User: A phenylalanine sits on one strand of type 1 fimbria pilin, where a 67-residue minibinder lays its own strand alongside.

Target: MKMDSFFKMSVLAAGMVAGMSANAADTGTLNVTGSLIATSCAVDASSTQEVDMGTLSAASFTEVGAISDKQDIVLNLTDCPVSQTGVMFSANGAADATNNQLLALSADSAATGMGIALYNKGGALIPMHETSAAAPINAETGVATINLEAAAMSTAASVTGGAFNATTTFVLSYN

Starting binder: QKRYNAGLLYIPANPDTEKSKRFRKIAREMFEEFLEKYKDQGGPTMEQIDEFQKELEEFSKEFAKEQ

The predicted pose of the binder on its target:
């Protein structure tokens, strides 16, 4: 096993080298295509890893469904399976108890009456556990970019302001 | 069972506070350890991601009690 070499590379470029160790060497395929399945895109370190929602005023949430300004989320993907045409995002976090399309705020949030809406950039809301629009995979480079937006969305007629955060895992899927 | 490439998003009101920085550091370390645990099987299954998500939520609750 290449433990020493892998370990040193993991420490330096690390957070991202883990994707390389999951490469096609472990994909068994029984179809006769002899698949060159690079099993999944790698999420490049240049991708958004945290979203700064800024300071939000409770007064700006005047009705259920009001949203904050949207903040960009960019996923820069490399080594995508070029046998696939598109890649999609889905968030796997806890849904808001009142509006299950929204990502629930973390328990240490002081803000109440809101959740986090995720959107295709310039497009429709992506409910929790549902897939985004497909981003095209460049068949020559194996590169794709998923462009999303996040906003706070009220779930109650009045919102209590305060600090908040939310955290979610996500998965990539292909078509 | 299907395997996944999973990621983690953190959405703070203010990422520059010391509390946000500490949470992010620990959550990222937990997630990196989770991915390493399942690298030899080609990535986590959805059931394993769901279990990690619950672990992360439990950590968040405990973290909220400590300043």
């Amino acid at each position: 096993m290449k433990m020493d070499s892998f370990f040193k590379m993991s420490v330096l470029a690390a957070g991202m080298v883990a994707g390389m160790s999951a490469n096609a060497a472990d994909t068994g395929t029984l179809n006769v295509t002899g698949s060159l399945i690079a099993t999944s895109c790698a999420v490049d370190a240049s991708s958004t890893q945290e979203v700064d929602m800024g300071t939000l005023s409770a007064a700006s949430f005047t009705e259920v469904g009001a949203i904050s300004d949207k903040q960009d989320i960019v996923l820069n993907l490399t080594d995508c399976p070029v046998s696939q045409t598109g890649v999609m995002f889905s968030a796997n976090g806890a849904a808001d108890a009142t509006n299950n399309q929204l990502l629930a705020l973390s328990a240490d949030s002081a803000a109440t009456g809101m959740g986090i809406a995720l959107y295709n950039k310039g497009g429709a809301l992506i409910p929790m556990h549902e897939t985004s629009a497909a981003a095209p995979i460049n068949a020559e480079t194996g590169v794709a970019t998923i462009n999303l937006e996040a906003a706070a969305m009220s779930t109650a007629a009045s919102v209590t302001g305060g600090a908040f955060n939310a955290t979610t895992t996500f998965v990539l899927s292909y078509n | 069972q299907k395997r996944y490439n999973a990621g983690l998003l953190y959405i703070p009101a203010n990422p520059d506070t010391e509390k946000s920085k500490r949470f992010r550091k620990i959550a990222r370390e937990m997630f990196e350890e989770f991915l390493e645990k399942y690298k030899d099987q080609g990535g986590p299954t959805m059931e394993q991601i769901d279990e990690f998500q619950k672990e992360l939520e439990e950590f968040s609750k405990e973290f909220a009690k400590e300043q």

Expert: The structures and binding effects here are all computed, not measured. Each mutant is built on the running best and compared with it.

User: With K39H and D50S, does the binder hold on any differently?

Expert: Not really; predicted binding is about the same. Binder loop position 39 makes no steady contact either way. Ser50, on the second helix, loses aspartate's hydrogen bond to target Asn92, which therefore seems dispensable. Neither mutation is kept.

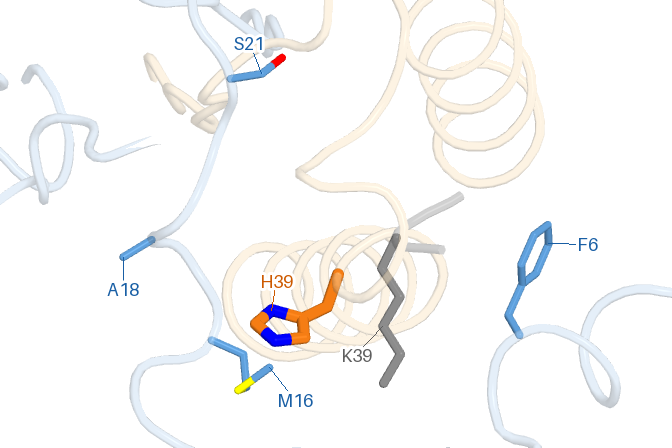
K39H, with the old side chain gray, the new one orange, and target Phe6, Met16 and Ser21 blue. The close-ups each come from a single predicted structure, whose polar contacts are dashed; the discussion ignores those that don't recur across predictions.

User: Rate A13I as positive, negative or null for affinity.

Expert: Null, by prediction. On the binder strand, isoleucine keeps alanine's backbone bond and packing with target Phe164 and also reaches Met53. The pose shifts without evident benefit, so alanine stays.

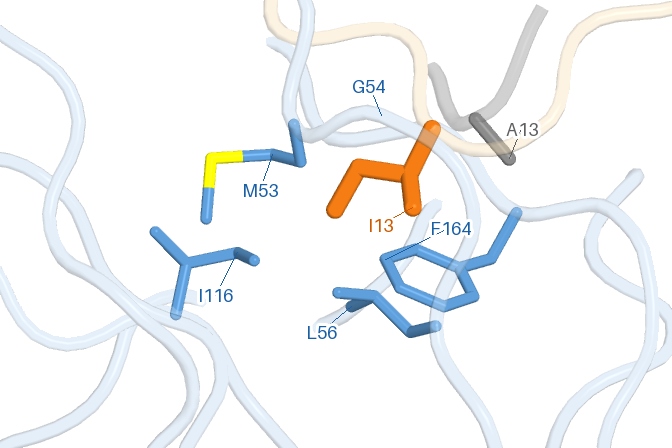
A13I with target Met53, Ile116 and Phe164.

User: What happens to binding with A6V and N14D?

Expert: It is predicted to rise. Binder Ala6 only grazes the target, whereas valine, a branched residue suited to strands, rests against target Thr169 and Val171. Loop position 14 has no steady contact before or after, so valine is the likelier cause, though it isn't tested alone. This becomes the running best.

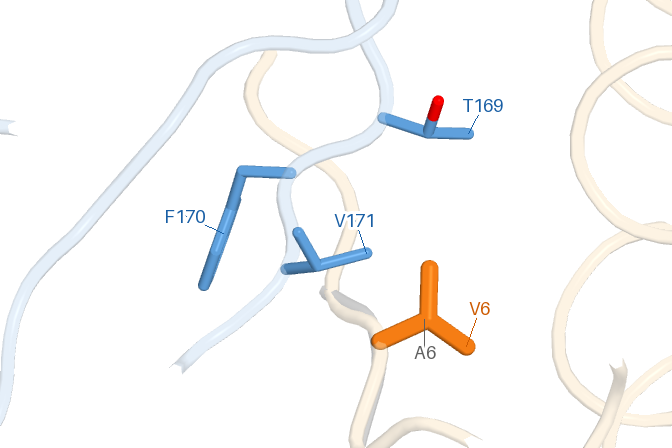
A6V with target Thr169, Phe170 and Val171.

User: Does Y10F change the binder's hold?

Expert: Yes, the modelled hold improves. Without its hydroxyl, this strand residue still lies against target Glu50 and Thr167 but leaves Asn165. The pose shifts, and binder Arg28 gains a salt bridge to Glu50, which may contribute. Y10F is carried forward.

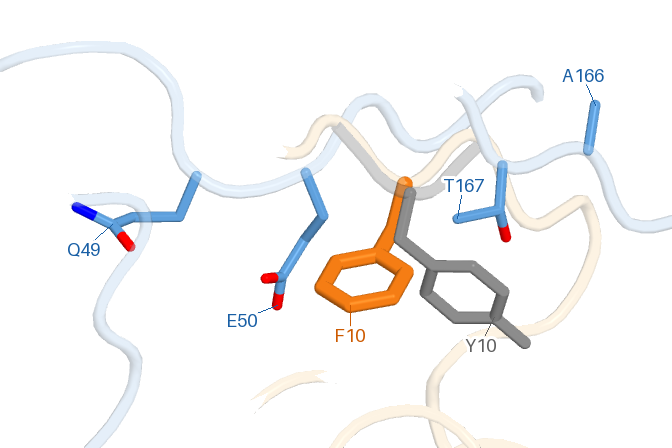
Y10F with target Glu50 and Thr167, the old binder laid onto the new pose.

User: How do G7F and L8F rate together?

Expert: Strongly negative, as computed. The new strand rings add contacts with target Val43, Thr168 and Leu172, but binder Asn5 loses its hydrogen bonds to target Cys41 and Leu172. Their bulk may displace that end of the strand. Both are dropped.

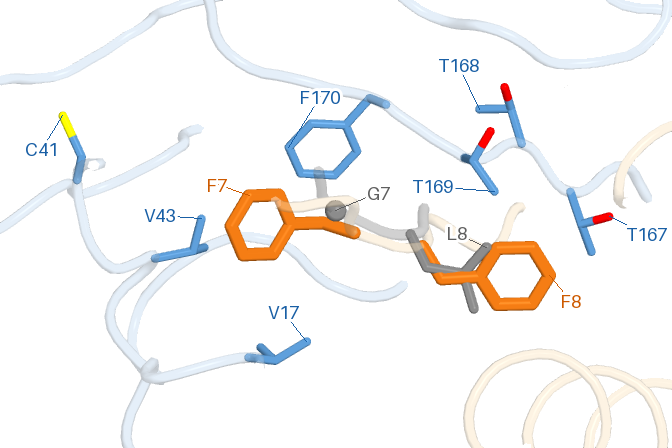
G7F and L8F with target Val43, Thr168 and Phe170.

User: Where does binding go with L9Y and F59I?

Expert: Down, in the prediction. Binder Leu9 lies against target Phe170; tyrosine also reaches Thr48, Gln49 and Ile73, but binder Ile11 loses target Ile116. The larger ring may unsettle the strand, while helix position 59 makes no steady contact either way. Neither is kept.

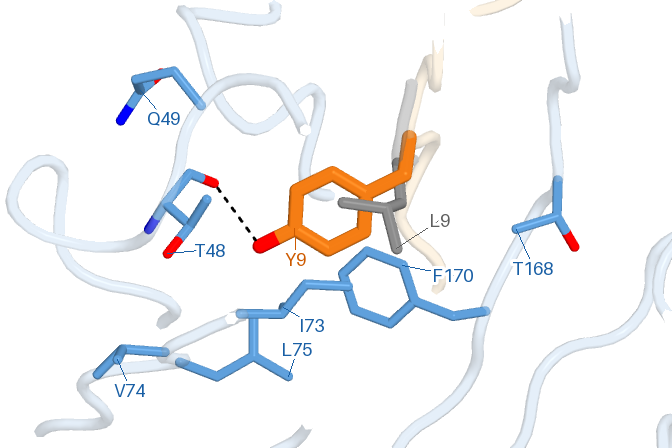
L9Y with target Thr48, Ile73 and Phe170.

User: If we swap in M46S and A64G, is the hold different?

Expert: Yes, it is expected to weaken. On the binder's second helix, Met46 touches target Val171, and Ala64 touches Ala107 and Asp108. The smaller replacements give up nearly all that packing, so either could be responsible. The running best stands.

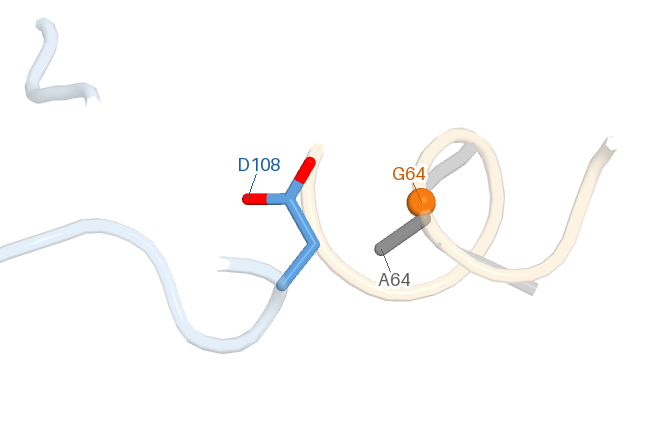
A64G with target Asp108, the old binder laid onto the new pose.

User: Rate L9T with E62K.

Expert: Strongly negative for predicted affinity. Binder Thr9 keeps the backbone bond to target Thr168 but loses leucine's contact with Phe170, plausibly because it is too short. Helix position 62 has no steady contact in either form. Both are discarded.

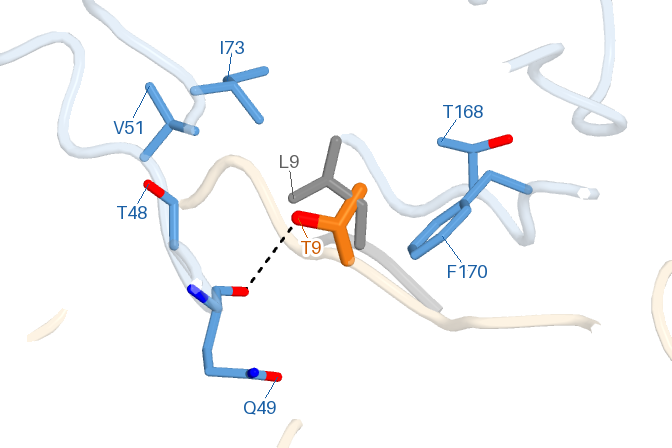
L9T with target Ile73, Thr168 and Phe170.

User: What happens with N5Q and F10Y?

Expert: Computed binding falls. Binder Asn5, in a loop, hydrogen-bonds to target Cys41 and Leu172, while the longer glutamine only brushes them. F10Y undoes an earlier gain, and the salt bridge to target Glu50 disappears. Both may cost something, and neither stays.

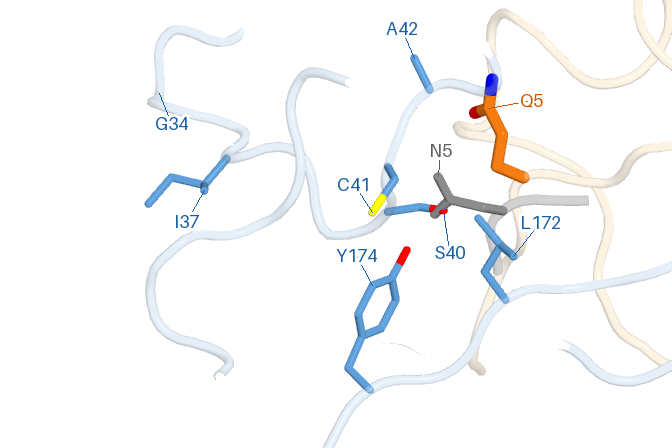
N5Q with target Ser40, Cys41 and Leu172.

User: Do L9N and P12H alter the hold?

Expert: Yes, the modelled hold is far weaker. Binder Asn9 still touches target Phe170 and adds a hydrogen bond to Thr48, while His12 makes backbone bonds to Val51 and Met53, which proline only skims. Placing a polar amide among hydrophobic side chains may outweigh those gains, though histidine could share the blame. Neither is retained.

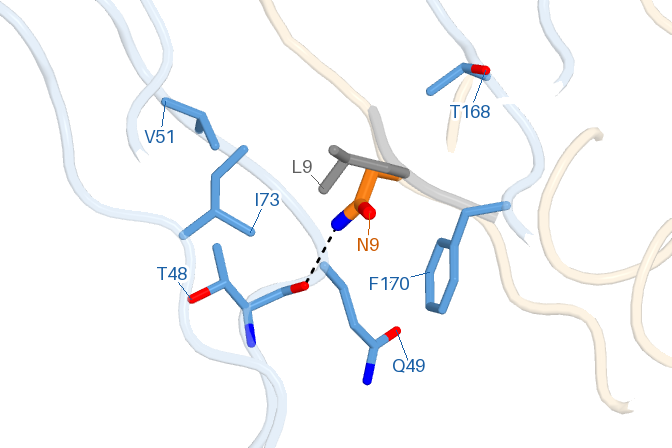
L9N with target Thr48, Val51 and Phe170.

User: Is L8R positive, negative or null?

Expert: Strongly negative, by prediction. Binder Leu8 covers target Thr167 and Thr169, whereas arginine hardly engages the target. The threonines' methyl groups probably suit a nonpolar neighbour better than a charged one. Leucine stays.

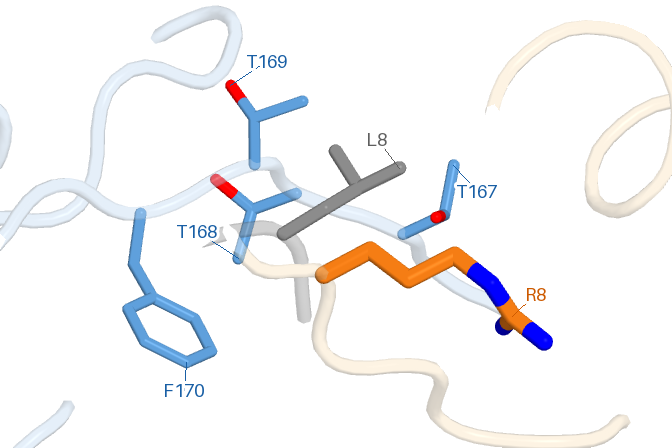
L8R with target Thr167 and Thr169.

User: What do L9N and F52D do to binding?

Expert: It is predicted to drop sharply. Beforehand, binder Leu9 meets target Phe170, and Phe52, on the second helix, meets Thr169. The mutant cannot be placed reliably, so its contacts explain nothing, though losing two hydrophobic side chains is a plausible cause. It is set aside.

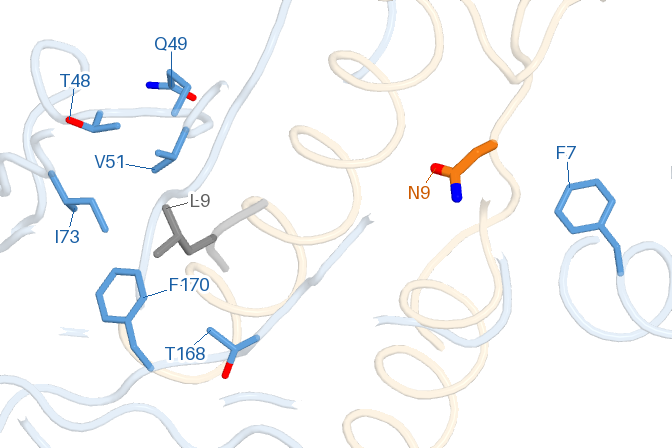
L9N with target Ile73 and Phe170, the mutant laid onto the earlier design's pose.

User: Does the binder hold on differently with L9F?

Expert: Yes, it loses hold in the prediction. The ring keeps target Phe170 and adds packing with Ile73, Leu75, Phe89 and Thr168, yet the pose shifts. As with tyrosine, fit seems to matter more than extra contact. Leucine remains.

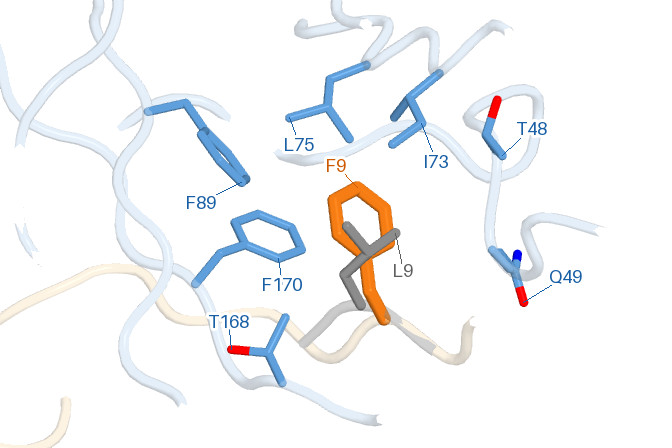
L9F with target Ile73, Leu75, Phe89 and Phe170.

User: Rate L8K for affinity.

Expert: Strongly negative, as modelled. Like arginine, lysine gives up leucine's packing against target Thr167 and Thr169, again suggesting that a long, positive side chain suits this surface poorly. It is not kept.

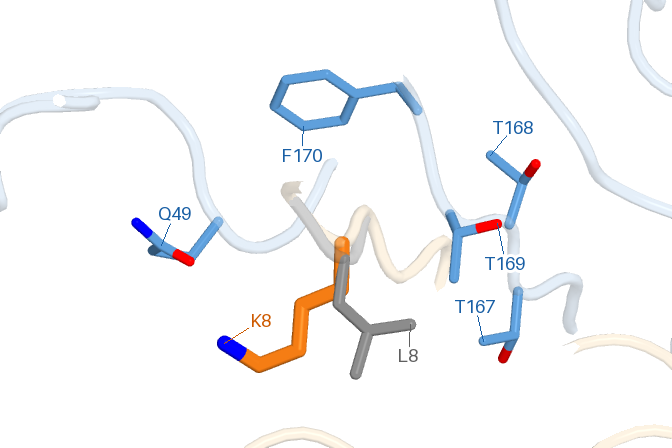
L8K with target Gln49, Thr167 and Thr169.

User: What happens to binding with F10I and Q53E?

Expert: It is predicted to rise greatly. Binder Ile10 keeps target Thr167, leaves Glu50, and adds a backbone bond to Gln49 beside the one to Val51, perhaps reflecting isoleucine's preference for strands. On the second helix, Glu53 keeps glutamine's hydrogen bonds to target Thr169 and packs against it instead of Gly93. The pose shifts, and neither mutation can be credited alone. Both are kept.

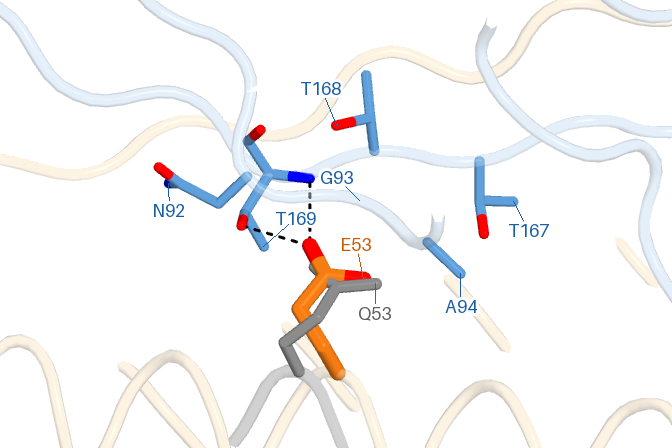
Q53E with target Asn92, Gly93 and Thr169.

User: Which design ranks highest overall?

Expert: The one carrying A6V, Y10I, N14D and Q53E relative to the start. Its predicted binding is far better, and its interface is confidently modelled.

Final binder: QKRYNVGLLIIPADPDTEKSKRFRKIAREMFEEFLEKYKDQGGPTMEQIDEFEKELEEFSKEFAKEQ

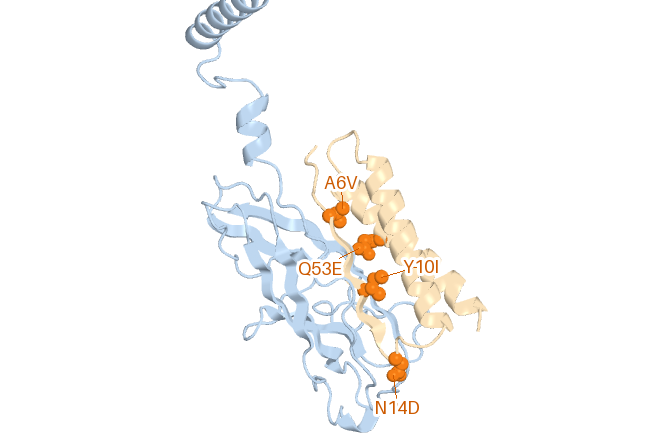
The final complex, target pale blue and binder pale orange, with side chains that differ from the start as orange spheres.

User: What does this target want from a binder?

Expert: The predictions favor a strand, binder positions 6 to 13, whose backbone pairs with target Gln49 to Met53 on one side and Phe164 to Phe170 on the other. They favor medium-sized hydrophobic side chains along it: binder Leu8 against target Thr169, Leu9 against Ile73, Phe89 and Phe170, and Ile11 against Val51, Met53 and Ile116. Branched Val6 and Ile10 also look suitable, though each arrives with a partner mutation.

Around the strand, the best design has binder Asn5 hydrogen-bonding to target Cys41, Asp14 to Thr55 and Glu53 to Thr169, while Met46 and Phe52 cover Val171 and Thr169. The predictions argue against positive charge at binder position 8 and an aromatic ring at 9. Less certainly, since the evidence comes from paired mutations, they disfavor small polar residues at 9, rings at both 7 and 8, and trimming the helix's nonpolar contacts.